# Substitutions in a minibinder against a PARP-type domain-containing protein

The target is a PARP-type domain-containing protein, or possibly one domain of it, from a Candidatus Rokubacteria bacterium.

Target sequence: MDTQALRILIRKKIRKKLDDGSLPHGSASTVWWSPGDGETCDACGMTITKGQLLMDGAARVGRGDWSVQFHVACFEVWNEERRTRKTA

Starting 69-residue binder: SEYEILKAILESLFLEARERLGASFSDRVAAYRAEFERRMRENPDDEDAAMQPVMEAYDFVEQAIAANQ

Here is the predicted structure of the unmutated complex.
């Protein structure tokens, strides 16, 4: 299924960014949803268009927050992967 | 290669759009394929940029199918 192939590619991108520190490992604590308006997804690097939903949130990094914006599907994959991929 | 995978996804979306929605929808997918090929030609090392039209084509087909039900 082409849906599975796309999800696998998204997961690969997210794993790389978690491993090199480009994405946070902490849980998202302040989350809200809105239609996209041309934002860049922090997980996959692609544009979140008006036909897509934007997940906008903050992940804990020590005492502060790391602002993130994701496609819905990218948020789901990131949330799965962040729990199982430890920082060095 | 990821280029080959992305091409295959676009071909699958084209066929699904044609079968389920008709030629005007598969023509739109072909436009996304042309954009994908242009991005690969201009920046062959930029996987994120090349993946953009693939993600847009996917959402276009998904939403078009939902709208026709």

All structures and binding effects here are model predictions, not experimental findings.

## Round 1

It would seem that Glu2→Asp with Ile5→Leu, in binder helix 1, leaves predicted affinity lower. Both original residues lie against target Leu9, and Glu2 forms a salt bridge with target Lys12. The variant cannot be placed reliably, and neither substitution can be blamed alone. The starting design remains the parent sequence, the best so far.

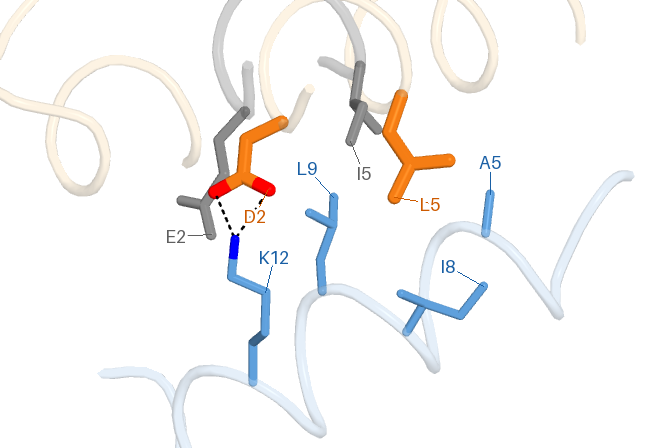
Glu2→Asp and Ile5→Leu near target Ala5, Ile8, Leu9 and Lys12, with old side chains gray, new ones orange and target residues blue. The close-ups each come from a single predicted structure, whose polar contacts are dashed; a bond that most other predictions lack is treated as absent in the text.

## Round 2

Leu6→Ile with Ile9→Met, also in helix 1, is predicted to be strongly unfavorable. Binder Leu6 rests on target Leu9, and Ile9 on target Ala5 and Leu6. The variant's position is uncertain. Both replacements are hydrophobic, so shape may be the problem. Neither is kept.

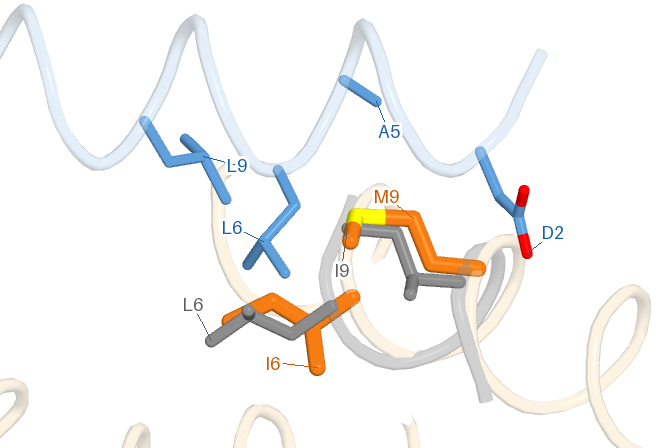
Leu6→Ile and Ile9→Met beside target Asp2, Ala5, Leu6 and Leu9.

## Round 3

In the Leu15→Arg, Met51→Phe variant, the modelled interaction is strengthened. Position 15, in helix 1, stays off the interface. In helix 3, Met51 touches target Lys13 and Met46; Phe51 retains these and adds target Leu6, Leu9 and Cys44. The ring plausibly fills this largely hydrophobic patch better, although its effect is not isolated. Both substitutions enter the parent sequence.

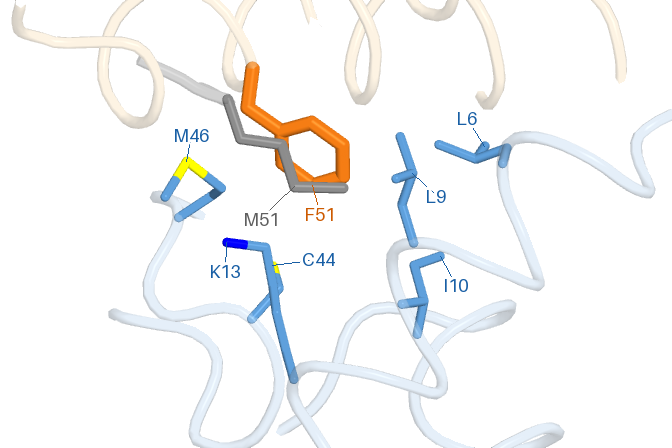
Met51→Phe among target Leu6, Leu9, Ile10, Lys13, Cys44 and Met46.

## Round 4

Phe51→Leu appears to leave predicted affinity much lower. The ring's broad contact gives way to a complex with no dependable arrangement. Short, branched leucine may lack the reach that both phenylalanine and methionine offer here. Phe51 stays.

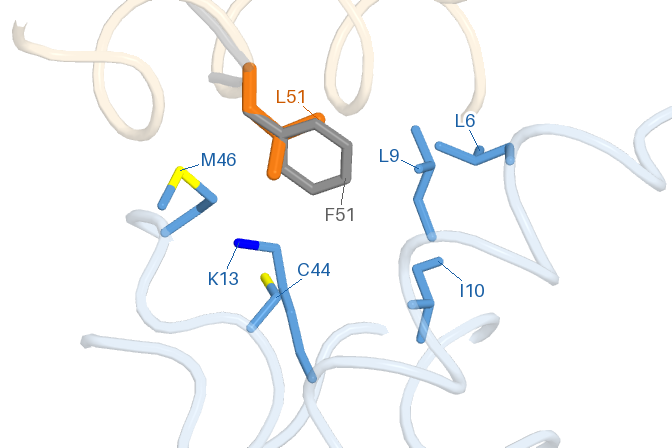
Phe51→Leu among target Leu6, Leu9, Ile10, Lys13, Cys44 and Met46.

## Round 5

Ile9→Val in helix 1 with Glu62→Arg in helix 3 is computed to be favorable. The smaller Val9 keeps target Leu6 but releases Ala5, and binder Ser12 gains target Asp2. Position 62 loses target Met1 without finding a consistent partner, and binder Leu13, Tyr58 and Val61 lose Met1 too. These contacts do not readily explain the gain. Both substitutions are carried forward.

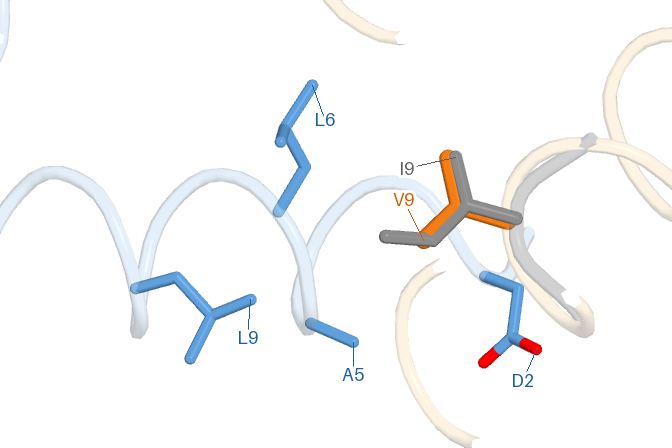
Ile9→Val beside target Asp2, Ala5, Leu6 and Leu9.

## Round 6

In the Glu16→Met variant, the predicted interaction is essentially preserved. Glu16, in helix 1, only grazes target Met1, whereas methionine settles against it. A chain terminus is often mobile, which may limit the value of this contact. The parent sequence is unchanged.

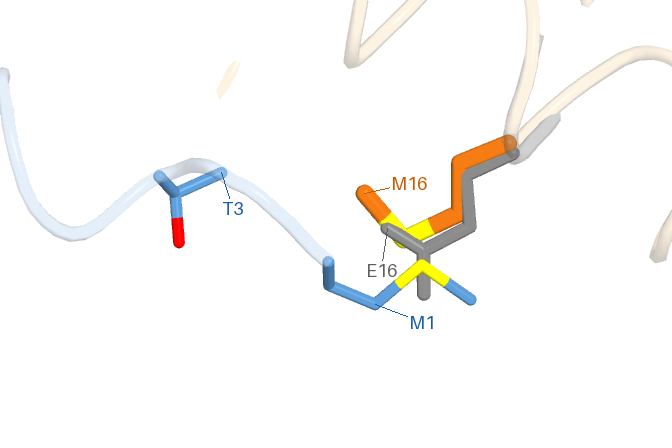
Glu16→Met near target Met1 and Thr3.

## Round 7

It would seem that Met55→Leu with Tyr58→Gln, in helix 3, leaves predicted affinity far lower. Met55 contacts target Leu6, Ile10 and His71, and its backbone hydrogen-bonds to target Gln52. Tyr58 covers target Thr3 and Leu6. The variant has no reliable placement. Shortening one side chain and removing the other's ring probably strips away central packing, though their shares are unknown. Both are dropped.

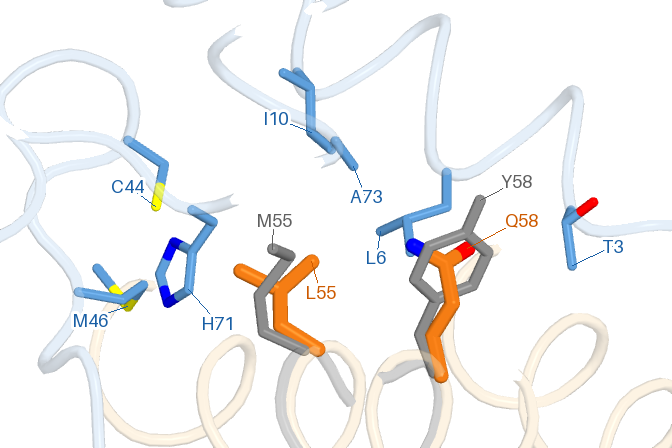
Met55→Leu and Tyr58→Gln with target Thr3, Leu6, Ile10, Cys44, Met46, His71 and Ala73.

## Round 8

Together, Lys7→Arg, Glu16→Met and Glu42→Ala are predicted to favor binding. Positions 7 (helix 1) and 42 (helix 2) have no lasting target contact before or after. Met16 again meets target Met1, as now do binder Tyr58 and Arg62, while Ser12 loses target Asp2. Since Met16 alone made little difference, the gain seems to need at least one of the other substitutions. All three join the parent sequence.

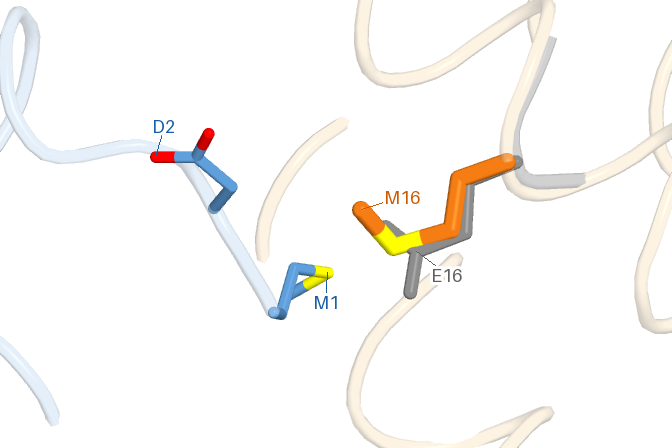
Glu16→Met near target Met1 and Asp2.

## Round 9

In the Glu56→Trp, Gln63→His variant, the modelled interaction is greatly weakened. On helix 3, Glu56 lies against target Thr49, and Gln63 brushes target Gly51, Gln52 and Leu53. The new contacts cannot be established with confidence. Rigid rings may suit this mostly polar stretch less well than flexible polar chains. Neither is retained.

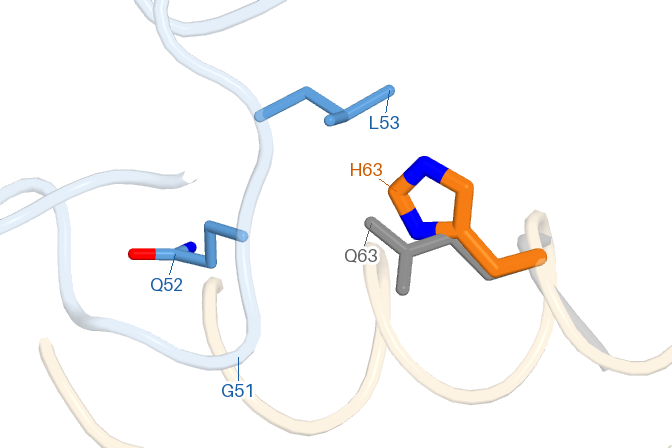
Gln63→His near target Gly51, Gln52 and Leu53.

## Round 10

Glu56→Phe with Asp59→Ile, again in helix 3, seems to leave predicted affinity much lower. Besides Glu56's contact with target Thr49, the parent has a hydrogen bond from Asp59 to target Gln52, which an isoleucine side chain cannot make. The variant's binding mode is unresolved, but two nonpolar groups plausibly fit this polar loop poorly. The parent sequence stands.

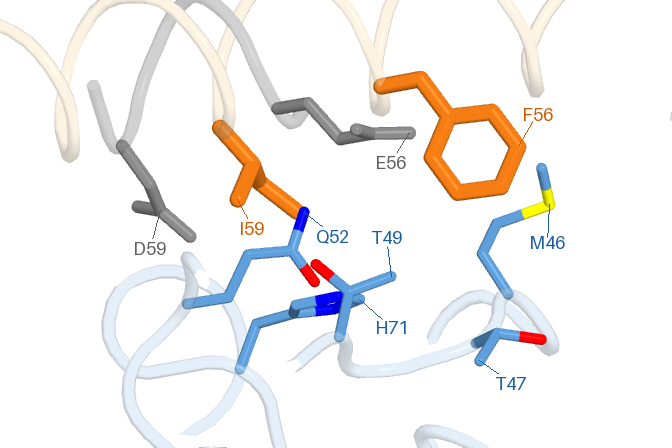
Glu56→Phe and Asp59→Ile with target Met46, Thr47, Thr49, Gln52 and His71.

## Round 11

For Glu2→Lys with Glu56→Met, the predicted effect is strongly unfavorable. Position 2 still touches target Leu9 and position 56 still touches target Thr49, but Lys2 brings a positive charge close to target Lys12. Binder Leu13 also loses target Thr3, and Arg62 loses target Met1. Repulsion is one likely cause; losing the acid at 56, common to all three variants there, is another. Both substitutions are discarded.

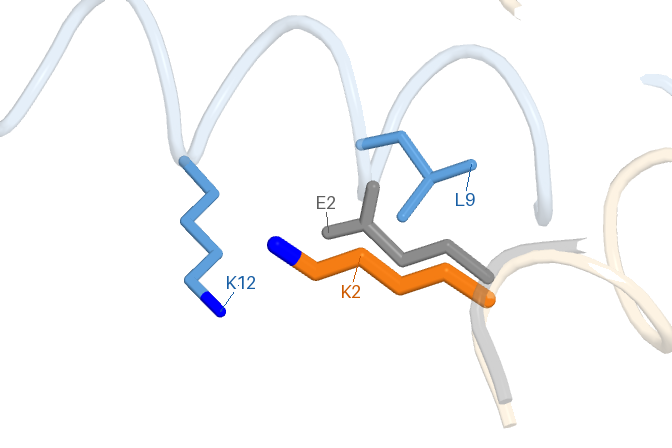
Glu2→Lys beside target Leu9 and Lys12.

## Round 12

In the Val9→Trp variant, the computed interaction is severely weakened. Val9 sits against target Leu6, whereas the tryptophan variant finds no well-defined position. The indole is probably too large for a space between helices that accepts valine or isoleucine. Val9 stays.

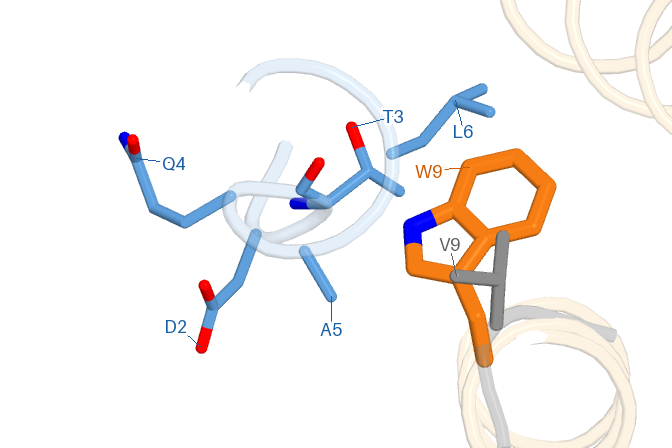
Val9→Trp beside target Asp2, Thr3, Gln4, Ala5 and Leu6.

## Round 13

It would seem that Ile5→Met with Leu6→Trp leaves predicted affinity far lower. In helix 1, Ile5 touches target Ala5 and Leu9, and binder Leu6 shares that Leu9 contact. The variant cannot be positioned with confidence. Crowding by tryptophan is plausible, but methionine may contribute. Neither is adopted.

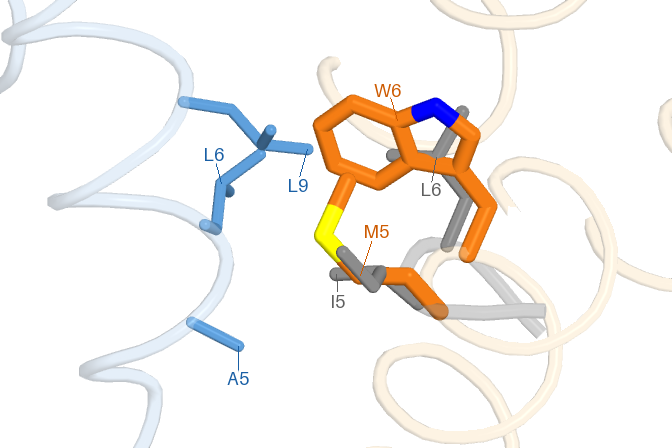
Ile5→Met and Leu6→Trp beside target Ala5, Leu6 and Leu9.

## Round 14

Ile5→Glu is predicted to be unfavorable. Glutamate keeps the contact with target Leu9 but loses target Ala5, and binder Arg62 loses target Met1. A carboxylate probably matches this nonpolar surface less well than isoleucine, which remains in the parent sequence.

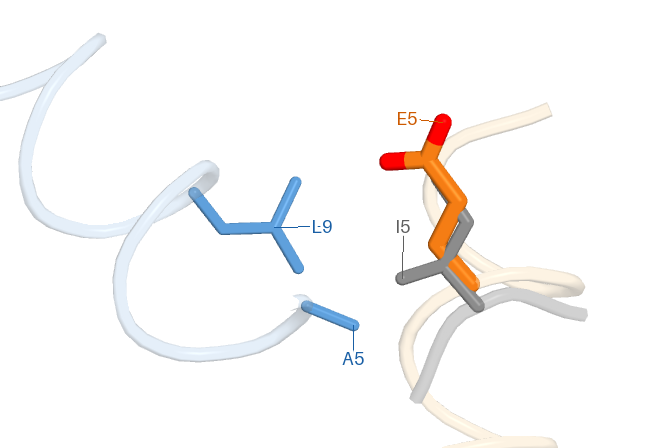
Ile5→Glu beside target Ala5 and Leu9.

## Round 15

In the Tyr3→Ile variant, the predicted interaction is strengthened. Neither residue at this helix 1 position makes sustained contact with the target. Elsewhere, binder Phe51 gains target Ile10 and Ser12 regains target Asp2, while Arg62 loses target Met1. The benefit looks indirect, perhaps a small shift in how the helices sit. Ile3 is carried forward.

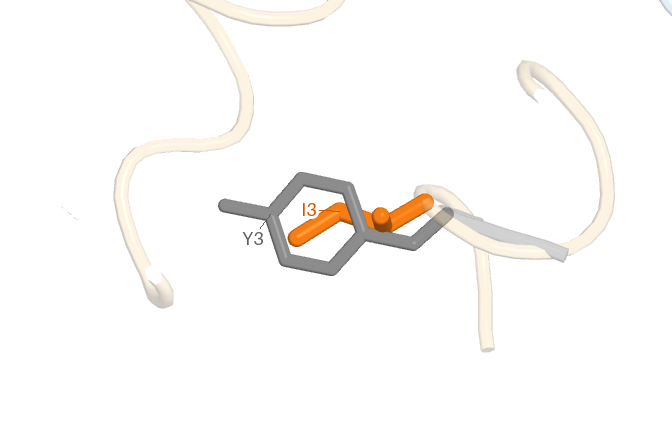
Tyr3→Ile, with no target residue close enough to be drawn.

## Round 16

Ala31→Arg appears to leave predicted affinity lower. This helix 2 position is off the interface with either side chain, so the contacts offer no explanation. Ala31 is kept.

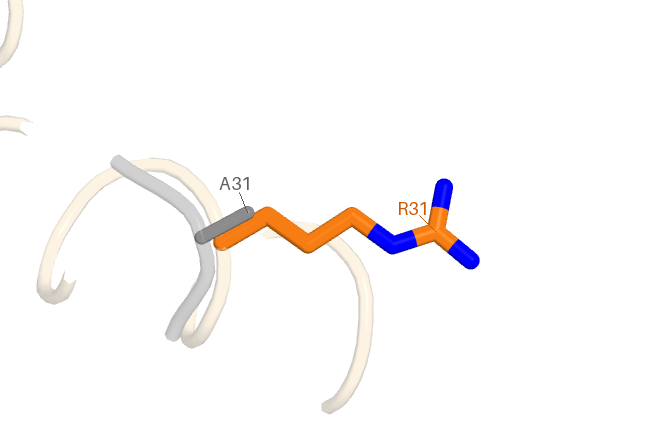
Ala31→Arg, with no target residue close enough to be drawn.

## Round 17

Glu2→Asp with Ala30→Gly has essentially no predicted effect on binding. Binder Asp2 keeps the contact with target Leu9 and adds a salt bridge to target Lys12; position 30, in helix 2, stays clear of the target. Binder Val61 gains target Met1, and Ser12 loses target Asp2. Aspartate is thus tolerated here, which hints that Ile5→Leu or the earlier background lies behind round 1. The parent sequence is retained.

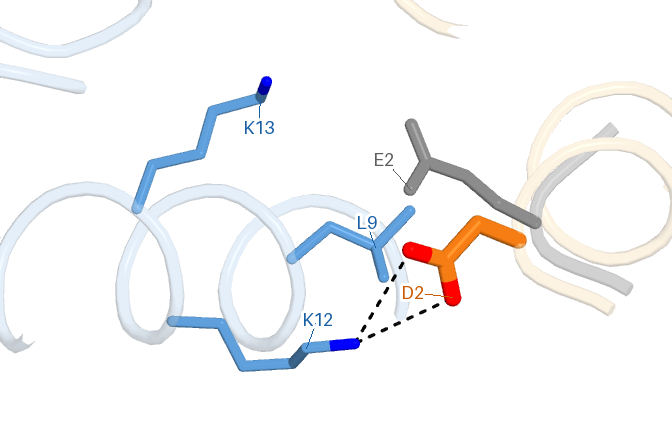
Glu2→Asp near target Leu9, Lys12 and Lys13.

## Round 18

In the Asp45→Gly, Pro53→Val variant, the modelled interaction is roughly preserved. Neither position 45, in a loop, nor position 53, in helix 3, engages the target before or after. Binder Phe51 loses target Ile10 at no evident net cost. Neither substitution is carried forward.

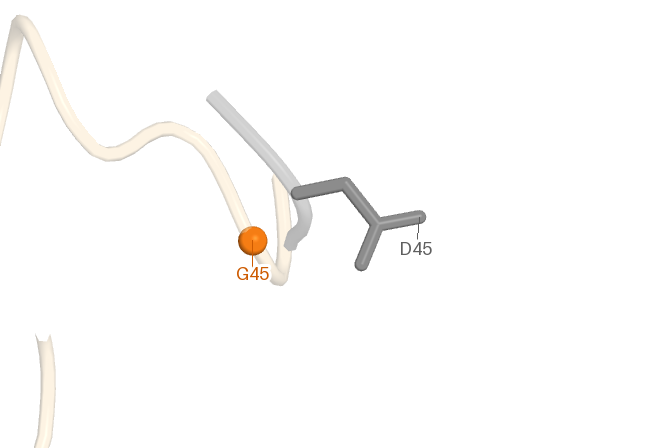
Asp45→Gly, with no target residue close enough to be drawn.

## The final design and what the predictions favor

The best design is that of round 15, with a confidently modelled interface and much better predicted binding than the start. It carries Tyr3→Ile, Lys7→Arg, Ile9→Val, Leu15→Arg, Glu16→Met, Glu42→Ala, Met51→Phe and Glu62→Arg.

Final sequence: SEIEILRAVLESLFRMARERLGASFSDRVAAYRAEFERRMRANPDDEDAAFQPVMEAYDFVRQAIAANQ

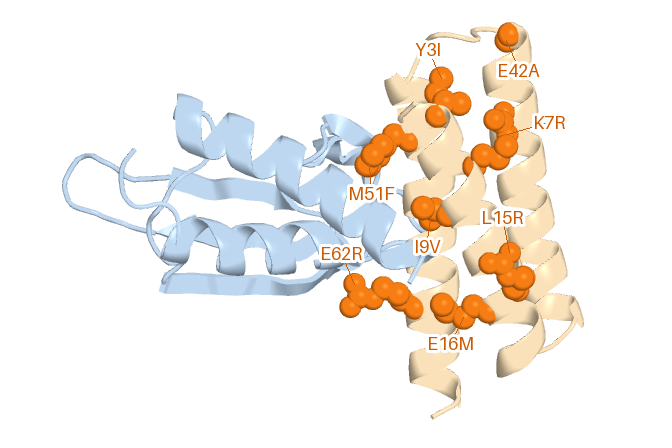
The final complex, with the target pale blue, the binder pale orange and side chains that differ from the start as orange spheres.

The predictions favor a hydrophobic center on binder helix 3. Position 51 does best with an aromatic ring, spanning target Leu6, Leu9, Ile10, Lys13, Cys44 and Met46. Long, flexible Met55 and aromatic Tyr58, tested only together, join Val54 around target Leu6.

Beside this center, the models favor polar side chains. Binder Gln52 and Gln63 hydrogen-bond to the backbones of target Thr47 and Gly51, respectively, Asp59 bonds to target Gln52, and Glu56 rests on target Thr49. In the final model, Arg62 also forms a salt bridge with target Glu76.

On helix 1, the predictions favor modest aliphatic residues (Ile5, Leu6 and Val9) and an acid at position 2, near target Lys12. They argue against leucine at 51, tryptophan at 9 and glutamate at 5. On evidence from paired substitutions only, they also discourage lysine at 2, tryptophan at 6 and hydrophobic replacements at 56 and 59.